# Varying an antibody against a bacterial winged helix DNA-binding domain-containing protein

Target sequence: MKALDGLDPVFEHRARLAIAVLLARHGEISFARFKQQLELTDGNLGAQLRKLEDAGCIALRRDFVERKPVTWYTLTSAGRKALDRHLQALQAVIATAAG

Starting antibody Fv, each chain numbered sequentially: VH: QVQLQQSGAELVKPGASVKLSCKASGYTFSSLIMYWVKQRPGQGLEWIGEIEASNDDTNFNEKFKSKATLTVDKSSSTAYMQLSSLTSEDSAVYYCTRHRYFSYWGQGTLVTVSA VL: DIQMTQSPASLSVSVGETVTITCRASENVLDFLAWYQQKQGKSPQLLVYAADNLYDGVPSRFSGSGSGTQYSLKINSLQSEDFGSYYCQHVFGLPWTFGGGTKLEIK

This is the structural model for those sequences.
């Protein structure tokens, strides 16, 4: 099935896919906002973010908001392209199932 | 607060080159992807391409790949676009923008190519 | 490349009217679609992102809708400051492309 060739293993984990989709939708997201939206433990969220960073899919920057440290995350160009390809592949798989 | 300040208007002759700048402030430049957009007078918008500051990777609309060169200077938080071999078709306002949904725009730089 | 067909090209309306601008993509863009407003002599400004999300500070009389290949921007109870040009853009798969624009003029 040719559609499966576009799926990316980095996004087959549900938390990493959710992180990437939120970034695509909102541009930048803080660690705190991810915790709020995904209901993950700090440790699990941090681990999935690290895996995405190691894969070259996201980048971070550190900042201060009202004198509190904030880490912001965004998709890299490579992460954006990989996510777009993965989503296109999923759409093609769904179309195949519908017959 | 993110701000994008672009260089001033350019009046240039056909065949010349011009280098436009876009200075980012209120944001850490090293994690920035800067996008560039063309608007001809009285016409619509065209995406030219992008540059990722952290690694200098670029992607272009194929139409502009031989026309535009994108660079960044991380120490000054400034992105540049050089347009080469200018013709009247290159007369336009050029914008720099940020984020996938272009939520921040520079004020635009008018380039006029006149014999 | 994914082409964006925007309609109408121009529209003459009165303050208080409701307008709808449409955009058709040549392929599914998975709601990766933005709407911009551009007033004469100014930079474009983001109104709607991800098809139906209103950008911060944009009046609630603006709304986006649609999915797949068909998207719309609606302006309820048009105000005098809403006249100008409007553009859609898909941001799915490179290259990103804009619709041809809609000029909204006062009647």
């Amino acid at each position: 099935m040719k559609a499966l060739d576009g799926l990316d293993p980095v996004f087959e984990h549900r938390a990493r896919l959710a992180i990437a989709v939120l970034l695509a939708r909102h541009g930048e997201i803080s660690f705190a906002r991810f915790k709020q939206q995904l209901e993950l433990t700090d440790g699990n969220l941090g681990a999935q973010l690290r895996k995405l960073e190691d894969a070259g899919c996201i980048a971070l920057r550190r900042d201060f908001v009202e004198r509190k440290p904030v880490t912001w995350y965004t998709l890299t160009s490579a992460g954006r392209k990989a996510l777009d390809r993965h989503l296109q592949a999923l759409q093609a798989v769904i179309a195949t199932a519908a017959g | 607060q993110v701000q994008l300040q672009q260089s001033g208007a350019e009046l240039v002759k056909p065949g010349a080159s011009v280098k436009l700048s876009c200075k980012a402030s209120g944001y850490t430049f090293s994690s920035l992807i800067m996008y560039w957009v063309k608007q001809r007078p009285g016409q619509g918008l065209e995406w030219i391409g992008e540059i990722e500051a952290s690694n200098d990777d670029t992607n272009f609309n194929e139409k502009f790949k031989s026309k535009a060169t994108l660079t960044v200077d991380k120490s000054s938080s400034t992105a540049y676009m050089q347009l080469s071999s200018l013709t009247s078709e290159d007369s336009a306002v050029y914008y720099c923008t940020r984020h996938r949904y272009f939520s921040y725009w520079g004020q635009g730089t008018l380039v006029t190519v006149s014999a | 490349d994914i082409q964006m067909t925007q309609s109408p090209a121009s529209l003459s309306v009165s303050v208080g009217e409701t307008v709808t601008i449409t955009c058709r993509a040549s392929e599914n863009v998975l709601d990766f679609l933005a709407w911009y407003q551009q007033k004469q002599g100014k930079s474009p400004q983001l109104l709607v992102y991800a098809a139906d999300n209103l950008y911060d500070g944009v009046p609630s009389r603006f709304s986006g809708s649609g999915s797949g290949t068909q998207y719309s921007l609606k302006i309820n109870s048009l105000q005098s400051e809403d006249f100008g040009s409007y553009y859609c853009q898909h941001v799915f798969g490179l290259p990103w492309t804009f619709g041809g624009g809609t000029k909204l003029e006062i009647k």

All structures and binding outcomes here are predictions from modeled complexes, not measurements.

## 1. What does valine do at H:33?

H:I33V is predicted to bind worse. (H: and L: mark the antibody's heavy and light chains; target residues have no prefix.) In the parent, the best design so far, H:I33 in CDR-H1 rests against S77. Valine is one carbon shorter and may not reach, though the variant's placement is too uncertain to tell.

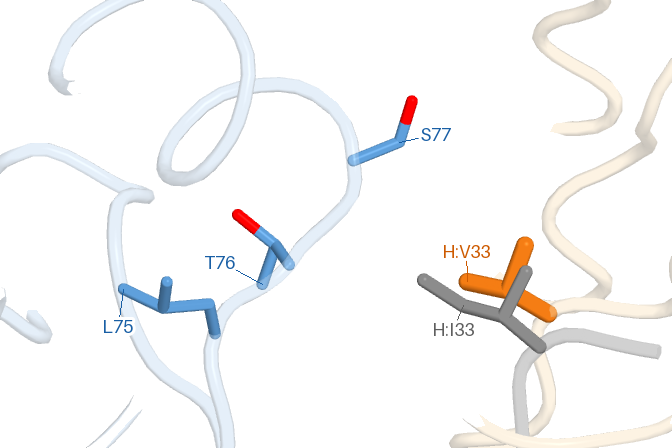
H:I33V near L75, T76 and S77, with the old side chain gray, the new one orange and target residues blue. In every panel, a dashed line is a polar contact in that particular model; a bond that most other predictions lack is treated as absent in the text.

## 2. How does glutamate compare with aspartate at H:57?

With H:D57E, predicted binding is essentially unchanged. The CDR-H2 aspartate has no lasting contact with the target, while the longer glutamate forms a salt bridge with K81. That brings no clear benefit here, and the parent stays.

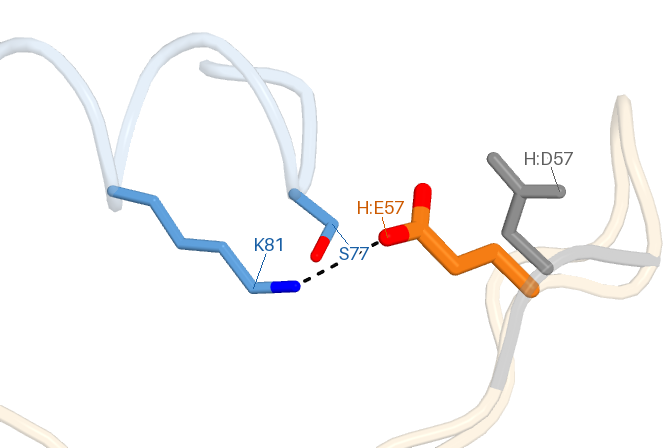
H:D57E with S77 and K81.

## 3. What happens with methionine at H:50 and leucine at L:92?

H:E50M + L:F92L is expected to be a much weaker binder. H:E50 hydrogen-bonds to S77 and pairs with the charge of R80, a role methionine cannot fill. L:F92, in CDR-L3, lies across D84, L87 and Q88 on a target helix. The variant has no reliable placement, and either change could be responsible.

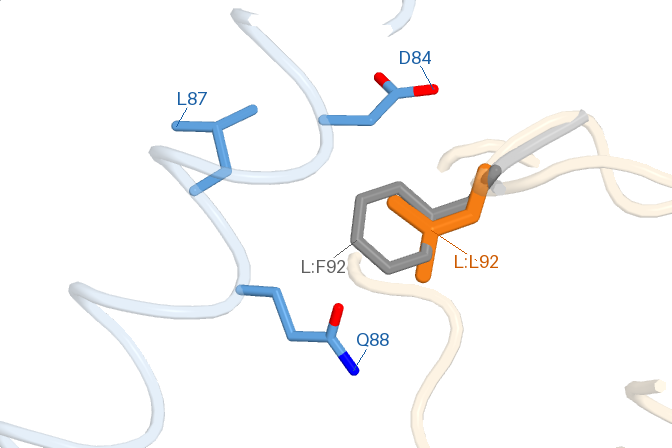
L:F92L overlaid on the parent's pose, with D84, L87 and Q88.

## 4. What does serine do at L:92?

L:F92S gives a large predicted loss. The model no longer settles on a binding position. Because this change comes alone, it points to the phenylalanine itself: a small, polar serine probably leaves the helix surface around L87 uncovered.

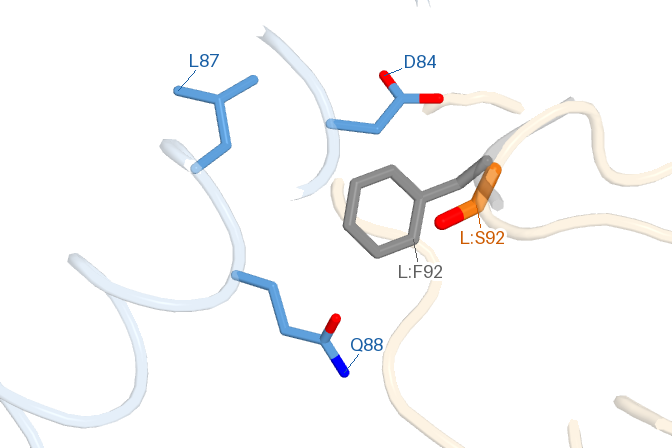
L:F92S overlaid on the parent's pose, with D84, L87 and Q88.

## 5. How do asparagine at H:35 and isoleucine at L:92 fare?

Predicted binding is sharply reduced for H:Y35N + L:F92I. H:Y35 only grazes R80 in the parent. Isoleucine keeps L:92 hydrophobic but lacks the flat ring that covers the helix. With both changed and no dependable complex, their effects cannot be separated.

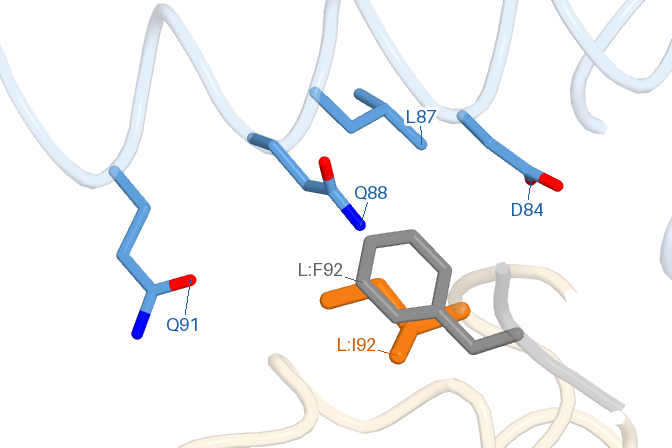
L:F92I with D84, L87, Q88 and Q91.

## 6. What does histidine do at L:91?

L:V91H is predicted to bind better and becomes the parent. Neither side chain at this CDR-L3 position makes steady contact with the target, so the effect is presumably indirect.

H:R100 gains a hydrogen bond to the A24 backbone, but loses its salt bridge with D84 and sits near the like-charged R80. L:N28 loosens its contact with Q91. These mixed shifts do not readily explain the gain.

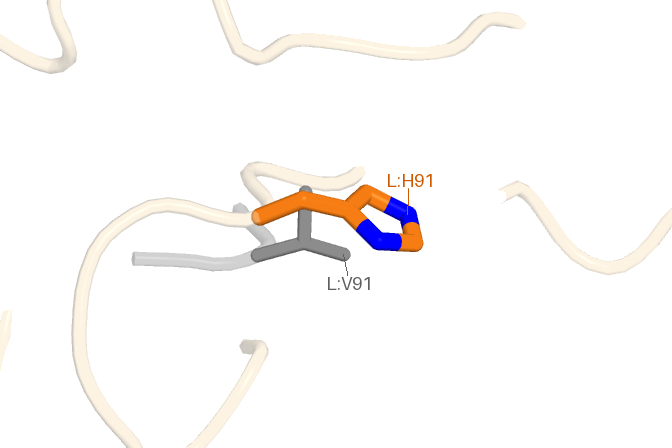
L:V91H, with no target residue close enough to draw.

## 7. What about histidine at L:92?

L:F92H is predicted to bind far worse. In this parent, L:F92 covers D84, L87, Q88 and Q91, whereas the variant cannot be placed reliably. Histidine is aromatic but smaller and more polar, which suggests that size and hydrophobicity matter beyond simply having a ring.

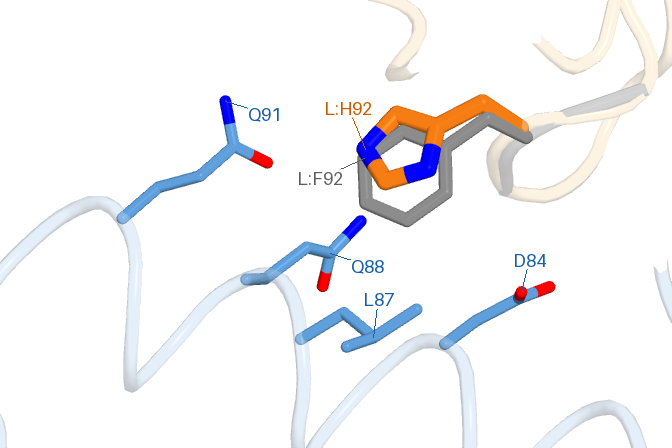
L:F92H overlaid on the parent's pose, with D84, L87, Q88 and Q91.

## 8. How does glutamate behave at L:28?

L:N28E is expected to be a weaker binder. The CDR-L1 asparagine only brushes Q91, and glutamate hydrogen-bonds to it. That contact does not explain the loss, though the cost of moving a charged group partly out of water might.

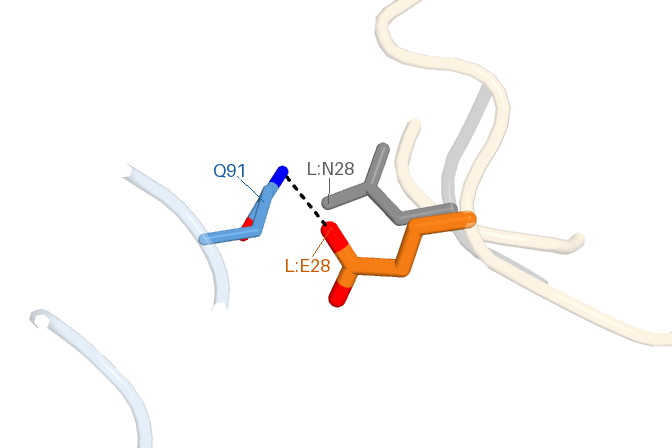
L:N28E with Q91.

## 9. What do tryptophans do at H:59 and L:32?

H:N59W + L:F32W brings a large predicted loss. H:N59 hydrogen-bonds to S77 and K81, while L:F32 nestles against A24, R25 and L87. The bulkier rings could crowd either site, but the variant's position is too uncertain to say which.

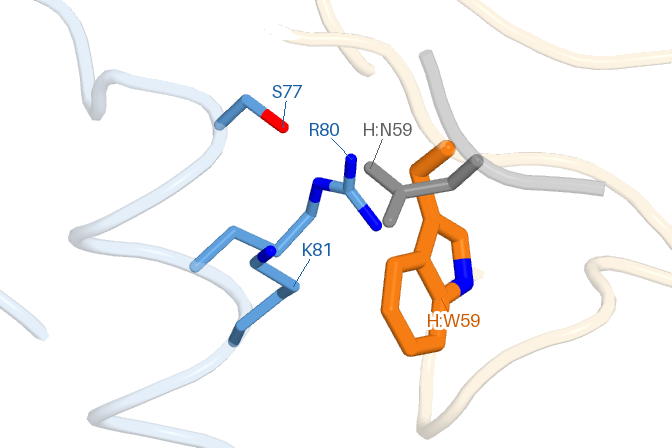
H:N59W with S77, R80 and K81.

## 10. What happens with arginine at L:93?

With L:G93R, predicted binding is greatly reduced. The glycine's backbone hydrogen-bonds to D84. Arginine might seem a natural partner for that acid, yet no convincing complex emerges. CDR-L3 may need glycine's small size or backbone freedom to approach the helix.

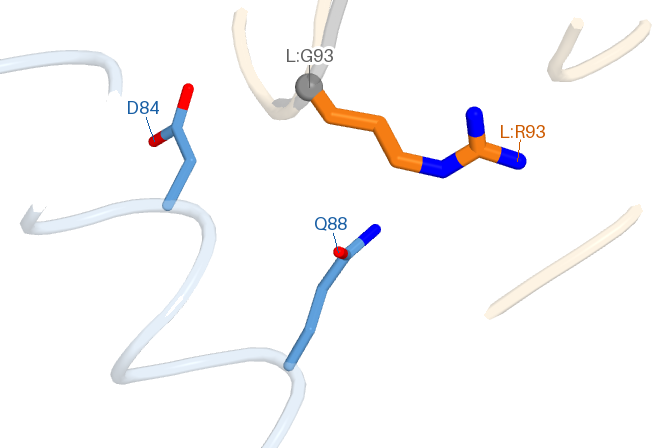
L:G93R with D84 and Q88.

## 11. How do methionine at L:49 and isoleucine at L:94 fare?

L:Y49M + L:L94I is predicted to bind much worse. The framework residue L:Y49 lies against R25 and H26, while methionine only skims R25. Likewise, L:L94 presses on R80, which isoleucine hardly reaches. L:N53 gains a hydrogen bond to H26, apparently too little to offset looser packing at the two sites.

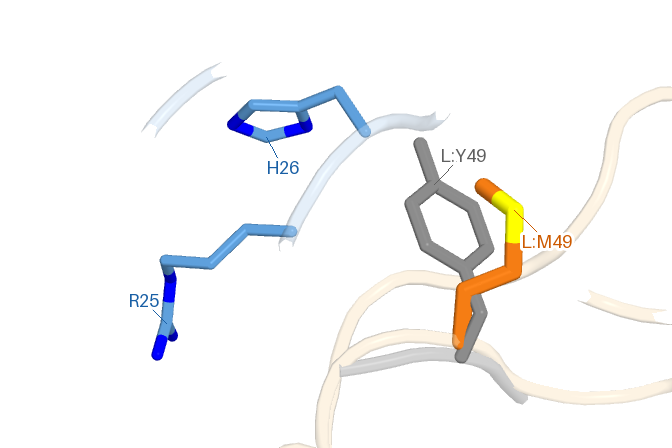
L:Y49M with R25 and H26.

## 12. What do valine at L:30 and glutamine at L:32 do?

L:L30V + L:F32Q is expected to be a far weaker binder. In the parent, L:L30 meets L87 and Q91, and L:F32 bridges L87 to A24 and R25. Shortening one and making the other polar plausibly erodes this hydrophobic CDR-L1 patch, although the variant has no trustworthy placement to confirm it.

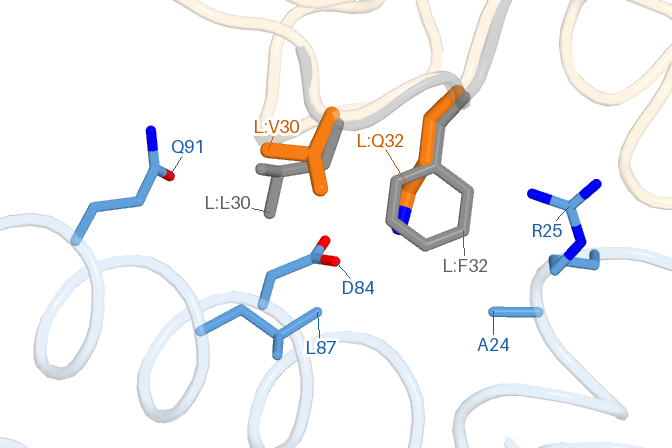
L:L30V + L:F32Q overlaid on the parent's pose, with A24, R25, D84, L87 and Q91.

## 13. What about leucine at H:27 and tryptophan at L:49?

Predicted binding drops steeply with H:Y27L + L:Y49W. H:Y27 leans on R61, and L:Y49 on R25 and H26. Tyrosine's flat face suits an arginine neighbor; leucine lacks that face, and tryptophan may be too broad. The model finds no reliable arrangement, and neither change can be singled out.

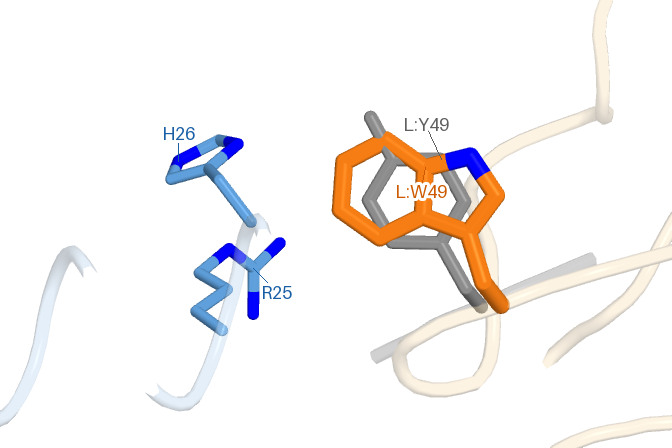
L:Y49W with R25 and H26.

## 14. How do glutamate at H:57 and leucine at L:91 combine?

H:D57E + L:H91L is expected to be a stronger binder, and both changes pass into the new parent. H:E57 again reaches K81 for a salt bridge that aspartate does not make. L:L91, like the histidine, has no steady target contact.

H:D57E alone was neutral on the starting design, hinting that leucine contributes, perhaps by supporting nearby loops. Leucine is never tested alone, however, so the credit belongs to the pair.

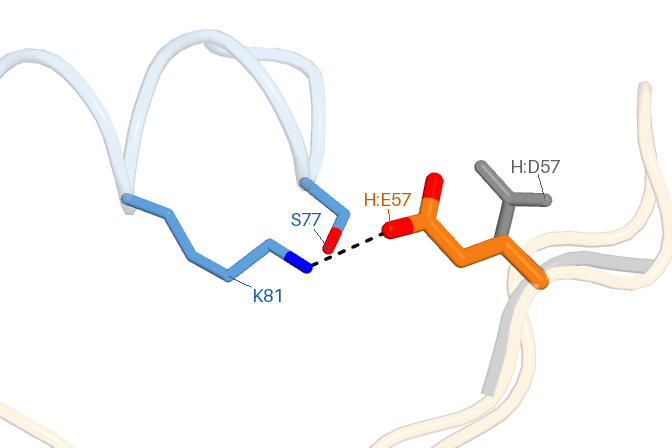
H:D57E with S77 and K81.

## 15. What happens with tryptophan at H:101 and serine at L:30?

H:Y101W + L:L30S is predicted to bind far worse. H:Y101, in CDR-H3, hydrogen-bonds to the A24 backbone and rests on R25. Tryptophan lacks its hydroxyl, while serine gives up the hydrophobic bulk that L:L30 sets against L87 and Q91. Either could account for the variant's uncertain placement.

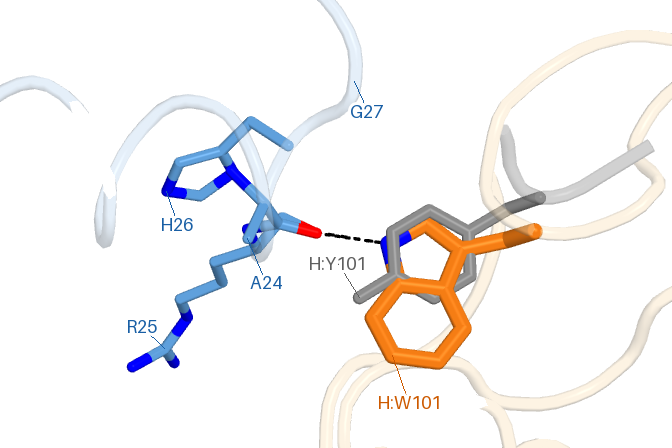
H:Y101W with A24, R25, H26 and G27.

## 16. What does proline do at H:53?

H:A53P leaves predicted binding about the same. Neither residue engages the target consistently. CDR-H2 seems to tolerate proline's rigidity without profiting from it, and the parent is kept.

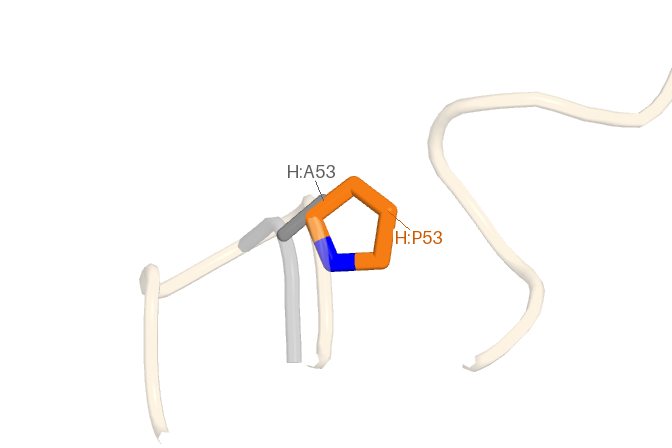
H:A53P, with no target residue close enough to draw.

## 17. How does arginine behave at H:101?

H:Y101R gives a predicted loss. The tyrosine's contacts with A24 and R25 disappear, and the arginine ends up near the target's positively charged R33. L:D52 also loses its salt bridge with R25. Charge repulsion and a weaker hold on R25 are likely causes.

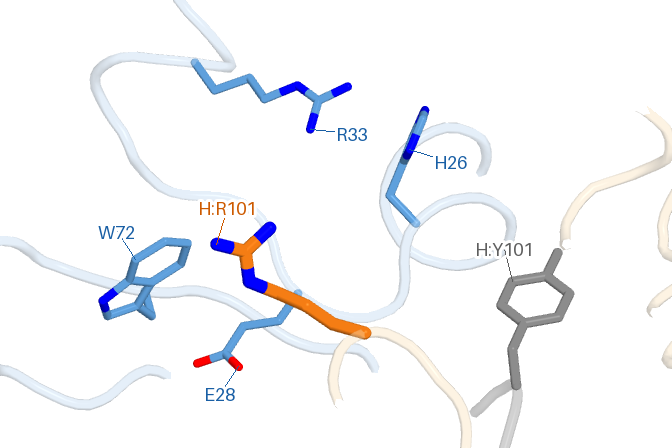
H:Y101R with H26, E28, R33 and W72, the parent overlaid on the variant's pose.

## 18. What do proline at H:100 and glutamate at L:53 do?

Predicted binding is roughly unchanged for H:R100P + L:N53E, so neither change is kept. Proline rests on G27, giving up arginine's hydrogen bond and packing with A24 but removing a positive charge near R80. L:E53 forms a salt bridge with R25, where asparagine only brushed R25 and H26.

Elsewhere, H:T28 meets R61, while the H:E57 bridge to K81 and the L:F32 contact with R25 vanish. The gains and losses appear to cancel.

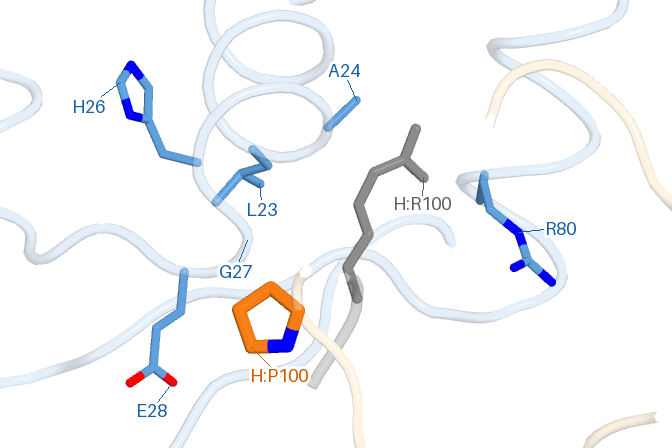
H:R100P with L23, A24, H26, G27, E28 and R80.

## What does this target want from a binder?

The best design is variant 14, which differs from the start by H:D57E + L:V91L. It is predicted to bind far better than the starting antibody, with a confidently modeled interface.

Its sequence: VH: QVQLQQSGAELVKPGASVKLSCKASGYTFSSLIMYWVKQRPGQGLEWIGEIEASNDETNFNEKFKSKATLTVDKSSSTAYMQLSSLTSEDSAVYYCTRHRYFSYWGQGTLVTVSA VL: DIQMTQSPASLSVSVGETVTITCRASENVLDFLAWYQQKQGKSPQLLVYAADNLYDGVPSRFSGSGSGTQYSLKINSLQSEDFGSYYCQHLFGLPWTFGGGTKLEIK

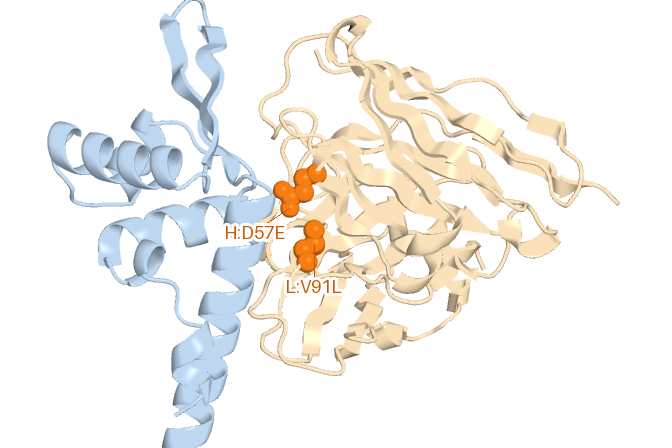
The final complex, with the target pale blue, the binder pale orange and side chains that differ from the start as orange spheres.

The predictions favor hydrophobic cover around L87, supplied by L:L30, L:F32 and L:F92, with the clearest evidence for phenylalanine at L:92. Next door, they favor glycine at L:93, whose backbone bonds to D84. Around A24, R25 and H26, they favor the tyrosines H:Y101 and L:Y49, with the acidic L:D52 pairing with R25.

Along S77, R80 and K81, the best design offers acidic and polar partners: H:E50, H:E52, H:E57 and H:N59. Isoleucine at H:33 fits against S77, and L:L94 and L:W96 flank R80. Support for several of these residues comes only from paired changes or modeled contacts. L:91 also matters despite lacking direct contact: histidine improves predicted binding over valine, and leucine with H:E57 improves it further.

The predictions argue against shrinking the hydrophobic contacts or placing arginine at L:93 or H:101, and no variant that introduces tryptophan fares well. An extra hydrogen bond or salt bridge does not guarantee a predicted gain, so preserving the existing fit comes first.